Substitutions in an antibody Fv modelled against ribosomal protein L30e

The target is 50S ribosomal protein L30e from Nitrososphaerota.

Target sequence: MKVLEKVIRDAVAADKYKSGVKEVLQSVKGTKLIIVSKSIDSADRAKLEEQAKAANVAVYEYHGTSVQLGKLCNKPFRITAIAIKSGTAAEIEAIMAEKEAAAAK

Starting Fv, with heavy (H:) and light (L:) chains each numbered sequentially: VH: QVQLQQSAAELARPGASVKMSCKASGYKYKYFGFHWVKQRPGQGLEWIGYISLHFGWAEYNQNFKDKTTLTADKSSSTAYMQLNSLTSEDSAVYYCARDDFETWFAYWGQGTLVTVSA VL: DIVLTQSPASLAVSLGQRATISCRASESVKYDGDTFLNWFQQTPGQPPKLLIYGASNLASGVPARFSGSGSGTDFSLNIHPMEEDDTAMYFCQQVLTEPLTFGGGTKLEIK

Predicted structure:
């Protein structure tokens, strides 16, 4: 979680992100990490995952709501999906590994 | 327990290339990658770069960007590092290591010695 | 790049006494309350062995006589009591910012 927060905060501060399901779908190529809220519509989730897989981009399901994801991104509005355009490969892989380990417990 | 097994020592001539490997075993999660580190005799440690096993993403220390190529083969759990245009400055032990949220930098390969001589 | 400067370069310590090794970072290796500074031990012919992560946390299987402390840019590794097996090179490492960097090392031996 702490690496996730660092990556999100750095990207938002540098304006290296796109938010919104349509916006994320249009910018999957070149994205470092796609983050979705748990409240995302299942059809939208499936589209994002399909396009992300084709582009070799990781998809991270944030455990909270779109309101909580918005707060994590330091935004006063809901965020259902966000494409992160910055962060190192090691950071992104650590985020995914920690999520996988938590799910295995 | 995670283990990193590196390929055998290499003896090479100046101008040649060598390719070494690091095979991972004993890990539980599909998302991980390998750090590569250089150590010349009697000198400190220098980070070369990172390669993702699952995604194949590579990142390089700028000082090594033109010297090295990092690749990975997911099906064999093996990372590769190729050193190009060898000089005497490339004579060193090369380590692979894993950094993760549970064990940090606890797991290192045994090292691959590269000797470059005319 | 974050430069890590270790001191001393070499240290000799009597059995049972305290050894102190310093690492100074050219810029803070702390982010949002977390510290990204590791310590390693290395004996000849062996890979580095992780001793301390996050400046002060003991790695698994490392004896409690090893300890780490420090803030933002100034860090110390302490060994007390010094034992014969502690003769080695010691390195600090920062993992906050790529490129990851190491200190130049400190040779520790029995006086």
């Amino acid at each position: 979680m702490k690496v996730l927060e660092k990556v999100i905060r750095d990207a938002v501060a540098a304006d290296k992100y796109k938010s919104g399901v349509k916006e994320v779908l249009q910018s999957v190529k070149g994205t470092k990490l796609i983050i979705v809220s748990k409240s995302i519509d299942s059809a939208d989730r499936a589209k994002l995952e399909e396009q992300a897989k084709a582009a070799n981009v990781a998809v991270y399901e944030y455990h909270g709501t779109s309101v909580q994801l918005g707060k994590l991104c330091n935004k006063p509005f809901r965020i259902t999906a966000i494409a992160i355009k910055s962060g190192t490969a090691a950071e992104i892989e650590a985020i995914m590994a920690e999520k996988e380990a938590a799910a295995a417990k | 327990q995670v283990q990193l097994q590196q390929s055998a020592a290499e003896l090479a001539r100046p101008g040649a290339s060598v390719k070494m490997s690091c095979k991972a075993s004993g890990y539980k999660y599909k998302y991980f990658g390998f750090h590569w580190v250089k150590q010349r005799p009697g000198q400190g440690l220098e980070w070369i770069g990172y390669i993702s096993l699952h995604f194949g993403w590579a990142e390089y220390n700028q000082n090594f960007k033109d010297k090295t190529t990092l690749t990975a083969d997911k099906s064999s759990s093996t990372a590769y590092m190729q050193l190009n245009s060898l000089t005497s400055e490339d004579s060193a032990v090369y380590y692979c290591a894993r950094d993760d949220f549970e064990t940090w930098f606890a797991y290192w390969g045994q090292g691959t010695l590269v000797t470059v001589s005319a | 790049d974050i430069v890590l400067t270790q001191s001393p370069a070499s240290l000799a310590v009597s059995l049972g006494q305290r050894a102190t090794i310093s690492c100074r970072a050219s810029e803070s290796v702390k982010y949002d309350g977390d510290t990204f500074l590791n310590w390693f031990q290395q004996t000849p012919g062996q890979p580095p062995k992780l001793l301390i992560y996050g400046a002060s946390n003991l790695a698994s299987g490392v004896p409690a006589r090893f300890s780490g402390s420090g803030s933002g840019t100034d860090f110390s590794l302490n060994i007390h009591p010094m034992e014969e097996d502690d003769t080695a090179m010691y390195f600090c490492q920062q993992v906050l910012t790529e490129p990851l960097t190491f200190g130049g090392g400190t040779k520790l031996e029995i006086k």

All structures and binding effects described here are computed predictions that await experimental testing.

Round 1. The swap H:F32G replaces a CDR-H1 residue whose backbone hydrogen-bonds to target Glu93 (target residues carry no prefix). The variant scores above the starting design and becomes the reference. The backbone bond persists, while H:Phe101 loses contact with Glu98. The ring is evidently dispensable, and glycine may let the loop settle more comfortably against the target helix.

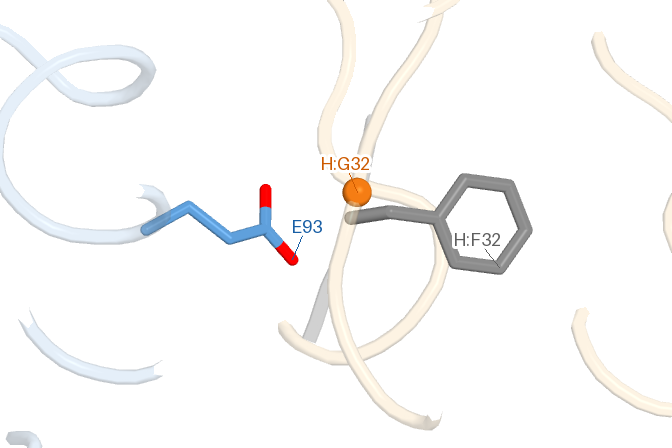
H:F32G beside target Glu93, with the old side chain in gray, the new one in orange and the target in blue. These views use one predicted model apiece and draw its polar contacts as dashes; only those that persist from model to model count as bonds in the text.

Round 2. In CDR-L3, L:E98Y changes a glutamate that rests against Thr88. This design ranks far worse than the reference and is dropped. Tyrosine still meets Thr88, and H:Glu102 gains a salt bridge to Lys105, so the contacts do not explain the decline.

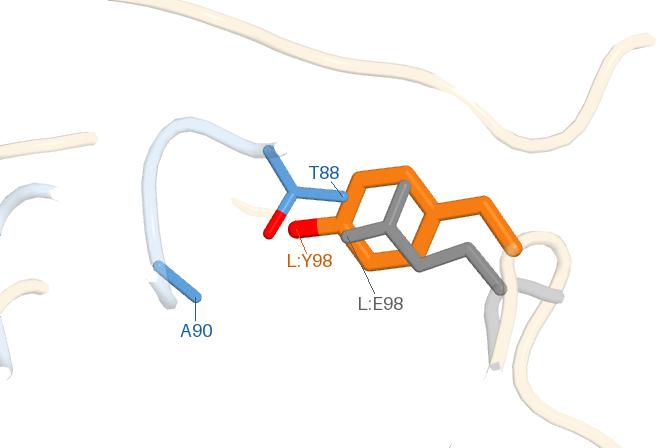
L:E98Y with target Thr88 and Ala90.

Round 3. H:Y50K replaces a CDR-H2 tyrosine that covers Ala89 and Ala90 and hydrogen-bonds to Glu93. The result falls far below the reference, and no reliable binding mode is predicted. Lysine could in principle pair with Glu93, but its flexible chain is probably a poor substitute for a flat ring over the alanines.

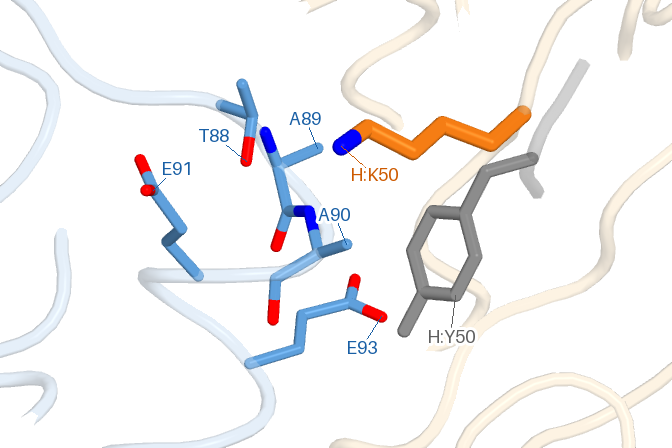
H:Y50K with target Thr88, Ala89, Ala90, Glu91 and Glu93.

Round 4. H:G33S adds a side chain at a CDR-H1 position that only grazes Glu93. It scores far below the reference, leaving the placement of the Fv uncertain. There may be no room for even serine, or the loop may need a backbone conformation that favors glycine.

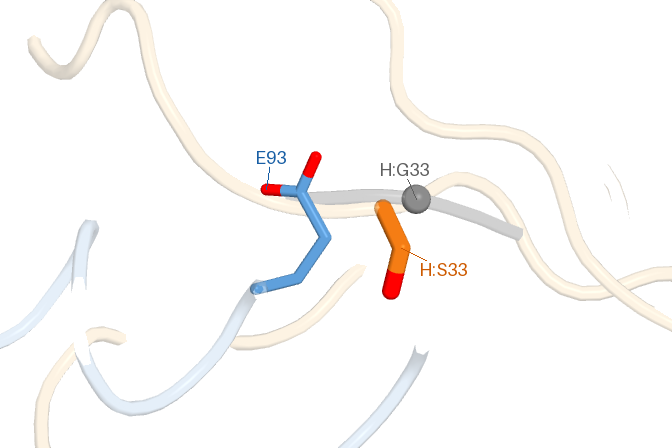
H:G33S beside target Glu93.

Round 5. Two swaps are combined, H:Y31V and L:D32S. H:Tyr31 lies against Met96 and Ala97, while L:Asp32, in CDR-L1, forms a salt bridge with Arg9 near the like-charged Glu5. The pair ranks far worse and yields no dependable complex. Lost aromatic packing is a plausible cause, although this round cannot separate the two effects.

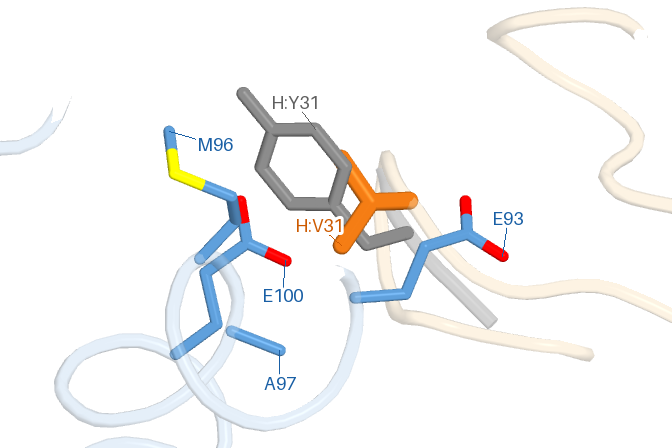
H:Y31V with target Glu93, Met96, Ala97 and Glu100.

Round 6. H:Y31K accompanies H:F101S, replacing the tyrosine on Met96 and Ala97 and the CDR-H3 phenylalanine on Ala94 and Ala97. The design scores far below the reference, with its orientation on the target unresolved. Removing both rings probably uncovers the nonpolar face of this helix, but neither swap can be blamed individually.

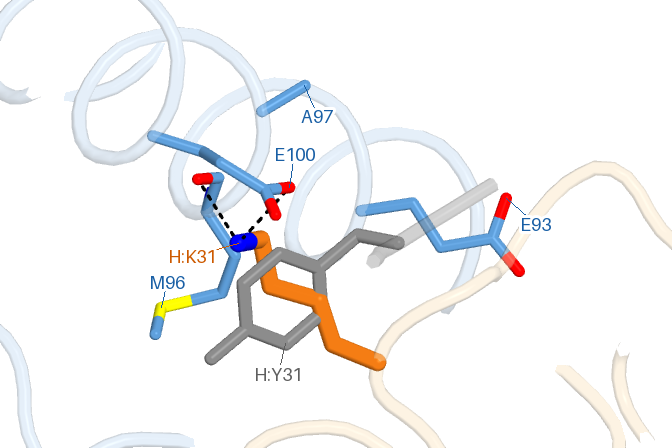
H:Y31K with target Glu93, Met96, Ala97 and Glu100.

Round 7. H:G32E alters the glycine whose backbone bonds to Glu93, and L:D34H alters an aspartate that touches Lys2 and forms a salt bridge with it. Together they rank far worse. The backbone bond survives, but histidine meets Lys2 without the salt bridge, and CDR-H2 rearranges its bonds to Asn56. The missing charge pair, a new acid near Glu93, or both could be responsible.

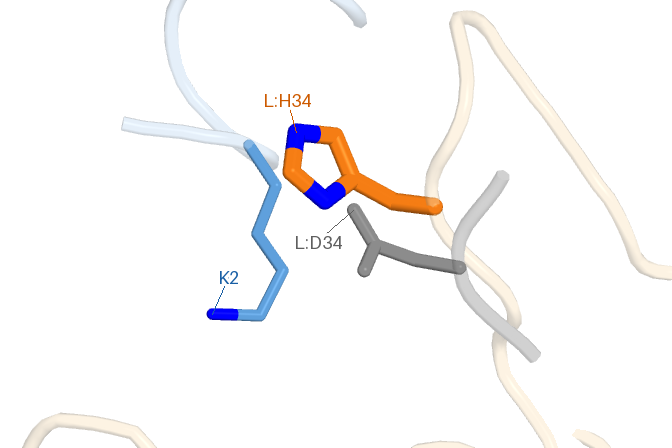
L:D34H beside target Lys2.

Round 8. L:D32Q neutralizes the aspartate that pairs with Arg9 and sits close to Glu5. It scores about level with the reference, which is retained. Glutamine hydrogen-bonds to Arg9, and H:Glu102 gains a salt bridge to Lys105. Relief of the repulsion from Glu5 may offset the weaker pairing with Arg9.

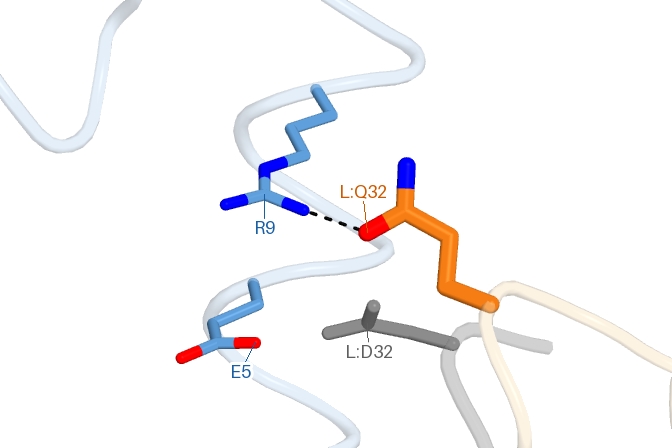
L:D32Q with target Glu5 and Arg9.

Round 9. H:Y50H puts a smaller ring in place of the tyrosine contacting Ala89, Ala90 and Glu93. The variant ranks far worse than the reference. Histidine still covers both alanines but makes no bond to Glu93, and H:Phe55 and H:Trp57 lose their bonds to Asn56. Taken with round 3, this suggests that the site needs both the ring and the reach of tyrosine's hydroxyl.

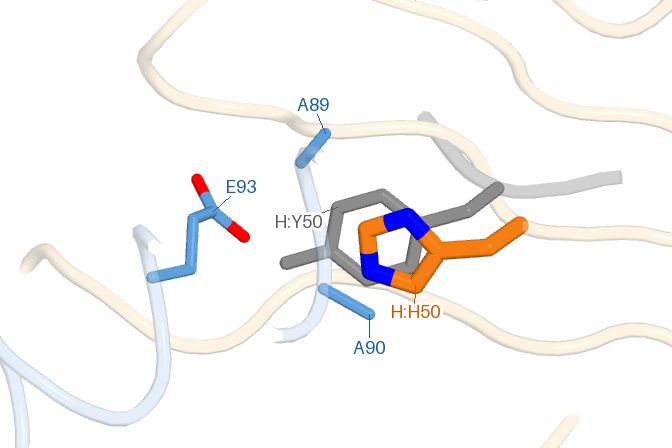
H:Y50H with target Ala89, Ala90 and Glu93.

Round 10. In CDR-H1, H:Y29E exchanges a tyrosine that leans on Glu100. This design scores below the reference. The glutamate finds no lasting partner, and H:Phe101 loses contact with Ala97. Loss of the ring's packing is a likely cause, perhaps compounded by repulsion from Glu100.

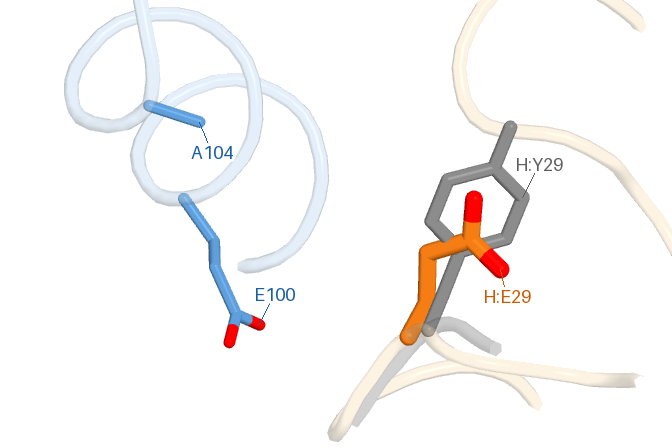
H:Y29E with target Glu100 and Ala104.

Round 11. H:H35L changes a histidine at the end of CDR-H1 that makes only marginal contact with Ala90. The outcome is far below the reference, and the model cannot place the Fv with confidence. So slight a contact does not account for this; the histidine may instead support the surrounding loops.

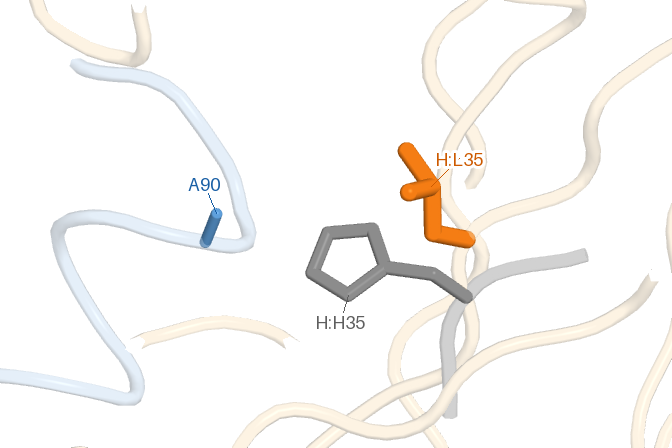
H:H35L beside target Ala90.

Round 12. H:Y31N, made alone, replaces the ring lying on Met96 and Ala97 with a short amide. It ranks far worse and gives no trustworthy pose. Valine, lysine and asparagine all appear in designs with this outcome, which suggests that the nonpolar patch calls for a broad aromatic side chain.

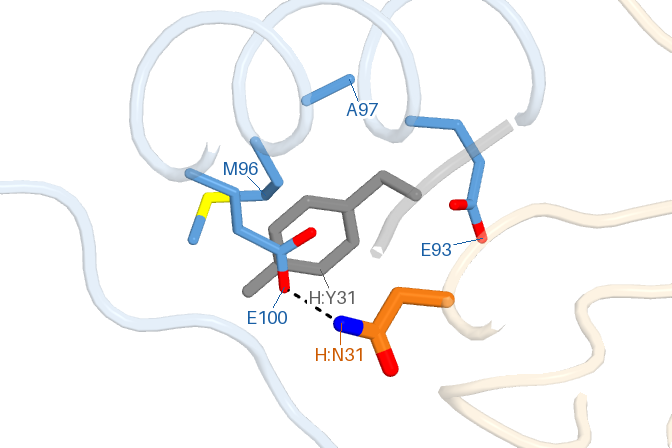
H:Y31N with target Glu93, Met96, Ala97 and Glu100.

Round 13. H:G32A adds a methyl group to the residue whose backbone bonds to Glu93. The design scores far below the reference. Alanine only brushes Glu93, and H:Trp57 loses its bond to the Asn56 backbone. Because phenylalanine and glutamate both keep the Glu93 bond, size alone is no explanation; glycine's advantage may lie in its backbone freedom.

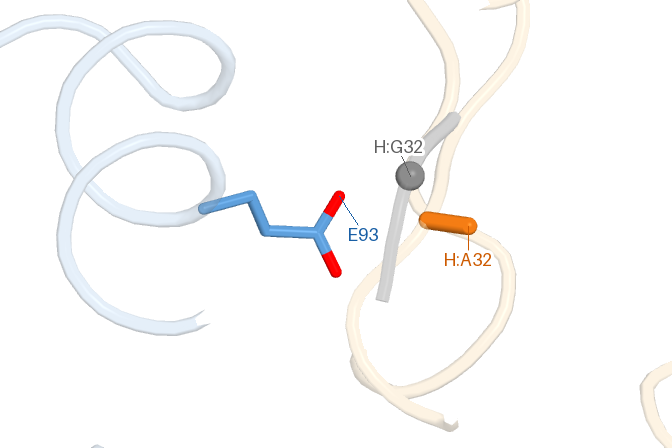
H:G32A beside target Glu93.

Round 14. H:Y29R places a positive charge where tyrosine rests on Glu100. The variant ranks worse than the reference. Arginine hydrogen-bonds to the Ala97 backbone without forming a salt bridge to Glu100, and L:Glu98 gains a bond to Thr88. With both charges scoring below tyrosine, ring packing seems to matter more here than electrostatics.

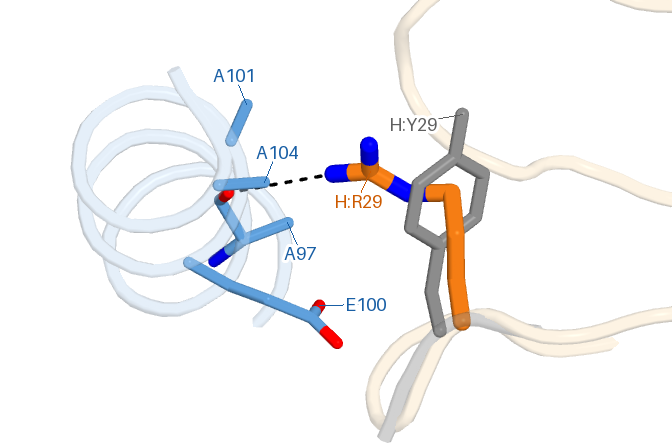
H:Y29R with target Ala97, Glu100, Ala101 and Ala104.

Round 15. H:W57L replaces a CDR-H2 tryptophan that sits against Ala89 and Ile92 and hydrogen-bonds to the Asn56 backbone. It scores far below the reference, and no well-defined complex emerges. Leucine remains hydrophobic but lacks the indole's breadth and its NH donor, either of which may be needed.

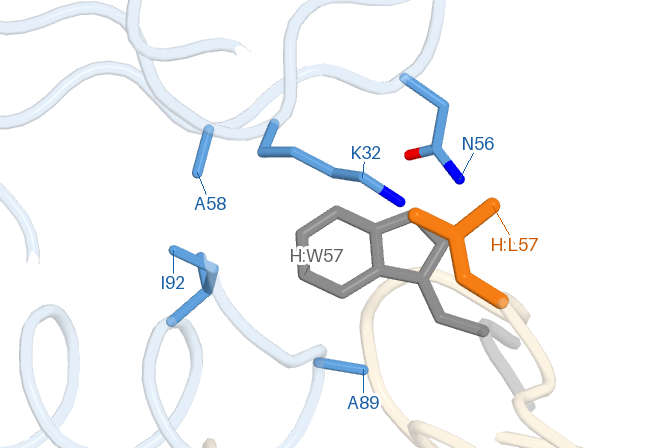
H:W57L with target Lys32, Asn56, Ala58, Ala89 and Ile92.

Round 16. H:F101K replaces the ring on Ala94 and Ala97, while L:D32G removes the aspartate near Arg9 and Glu5. The pair ranks better, and both swaps enter the reference. Lysine lies along Ala97, Glu98 and Ala101, and the glycine has no steady contact. H:Glu102 now reaches Val3 and L:Asp34 reaches Met1, while CDR-H2 trades its Asn56 bonds for contact with Lys32. Lysine may suit the acidic helix and glycine may relieve repulsion from Glu5, but their contributions are not separated.

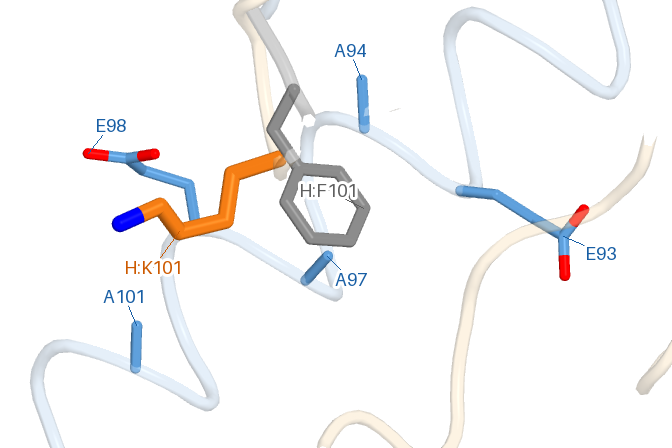
H:F101K with target Glu93, Ala94, Ala97, Glu98 and Ala101.

Round 17. In CDR-L1, L:Y31R changes a tyrosine that touches Lys6 and Asp10 and hydrogen-bonds to the latter. The design scores above the reference and replaces it. Arginine forms a salt bridge with Asp10 and still lies against Lys6 despite their like charges. The CDR-H2 bonds to Asn56 return, and H:Glu102 bonds to the Lys2 backbone as L:Asp34 loses its own bond there. The new charge pair probably outweighs the repulsion from Lys6.

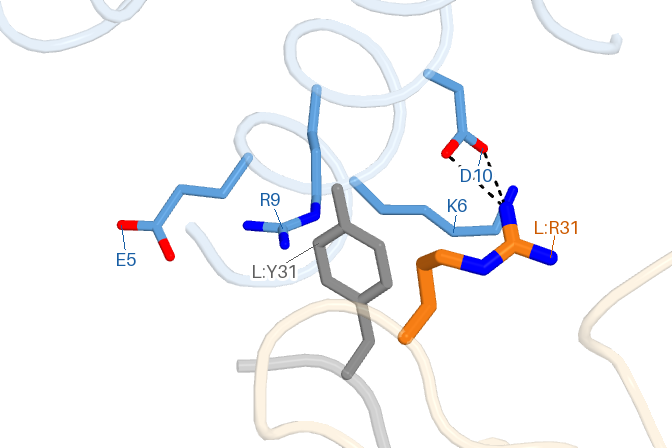
L:Y31R with target Glu5, Lys6, Arg9 and Asp10.

The best design carries H:F32G, H:F101K, L:D32G and L:Y31R. It ranks far better than the starting Fv, and its interface is predicted with confidence.

Final sequence: VH: QVQLQQSAAELARPGASVKMSCKASGYKYKYGGFHWVKQRPGQGLEWIGYISLHFGWAEYNQNFKDKTTLTADKSSSTAYMQLNSLTSEDSAVYYCARDDKETWFAYWGQGTLVTVSA VL: DIVLTQSPASLAVSLGQRATISCRASESVKRGGDTFLNWFQQTPGQPPKLLIYGASNLASGVPARFSGSGSGTDFSLNIHPMEEDDTAMYFCQQVLTEPLTFGGGTKLEIK

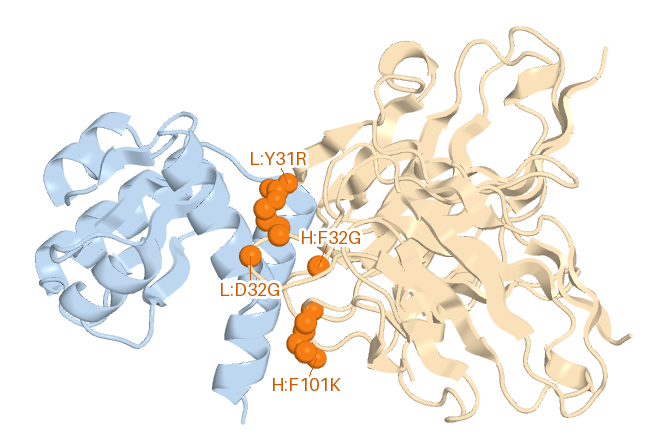
The final complex, with the target in pale blue, the binder in pale orange and side chains that differ from the start as orange spheres.

The predictions favor a binder that lays aromatic rings along the target's helix from Ala89 to Ala101 and surrounds Glu93 with hydrogen bonds. H:Tyr50 covers Ala89 and Ala90 while reaching Glu93, H:Trp57 bridges Ile92 and the Asn56 backbone, and H:Tyr31 covers Met96 and Ala97. H:Tyr29 contributes more modestly at Glu100. Glycine is preferred at H:32 and H:33, whose backbones bond to Glu93 in the final model.

Positive side chains are favored at selected sites: arginine at L:31 opposite Asp10, and lysine at H:101 near Glu98, the latter tested only together with glycine at L:32. The salt bridge to Arg9 appears dispensable. The models argue against smaller or charged replacements for the four aromatic anchors, and against adding side chains to the two CDR-H1 glycines. They also favor keeping H:His35 and L:Glu98, whose sparse contacts understate the predicted cost of the swaps tried there.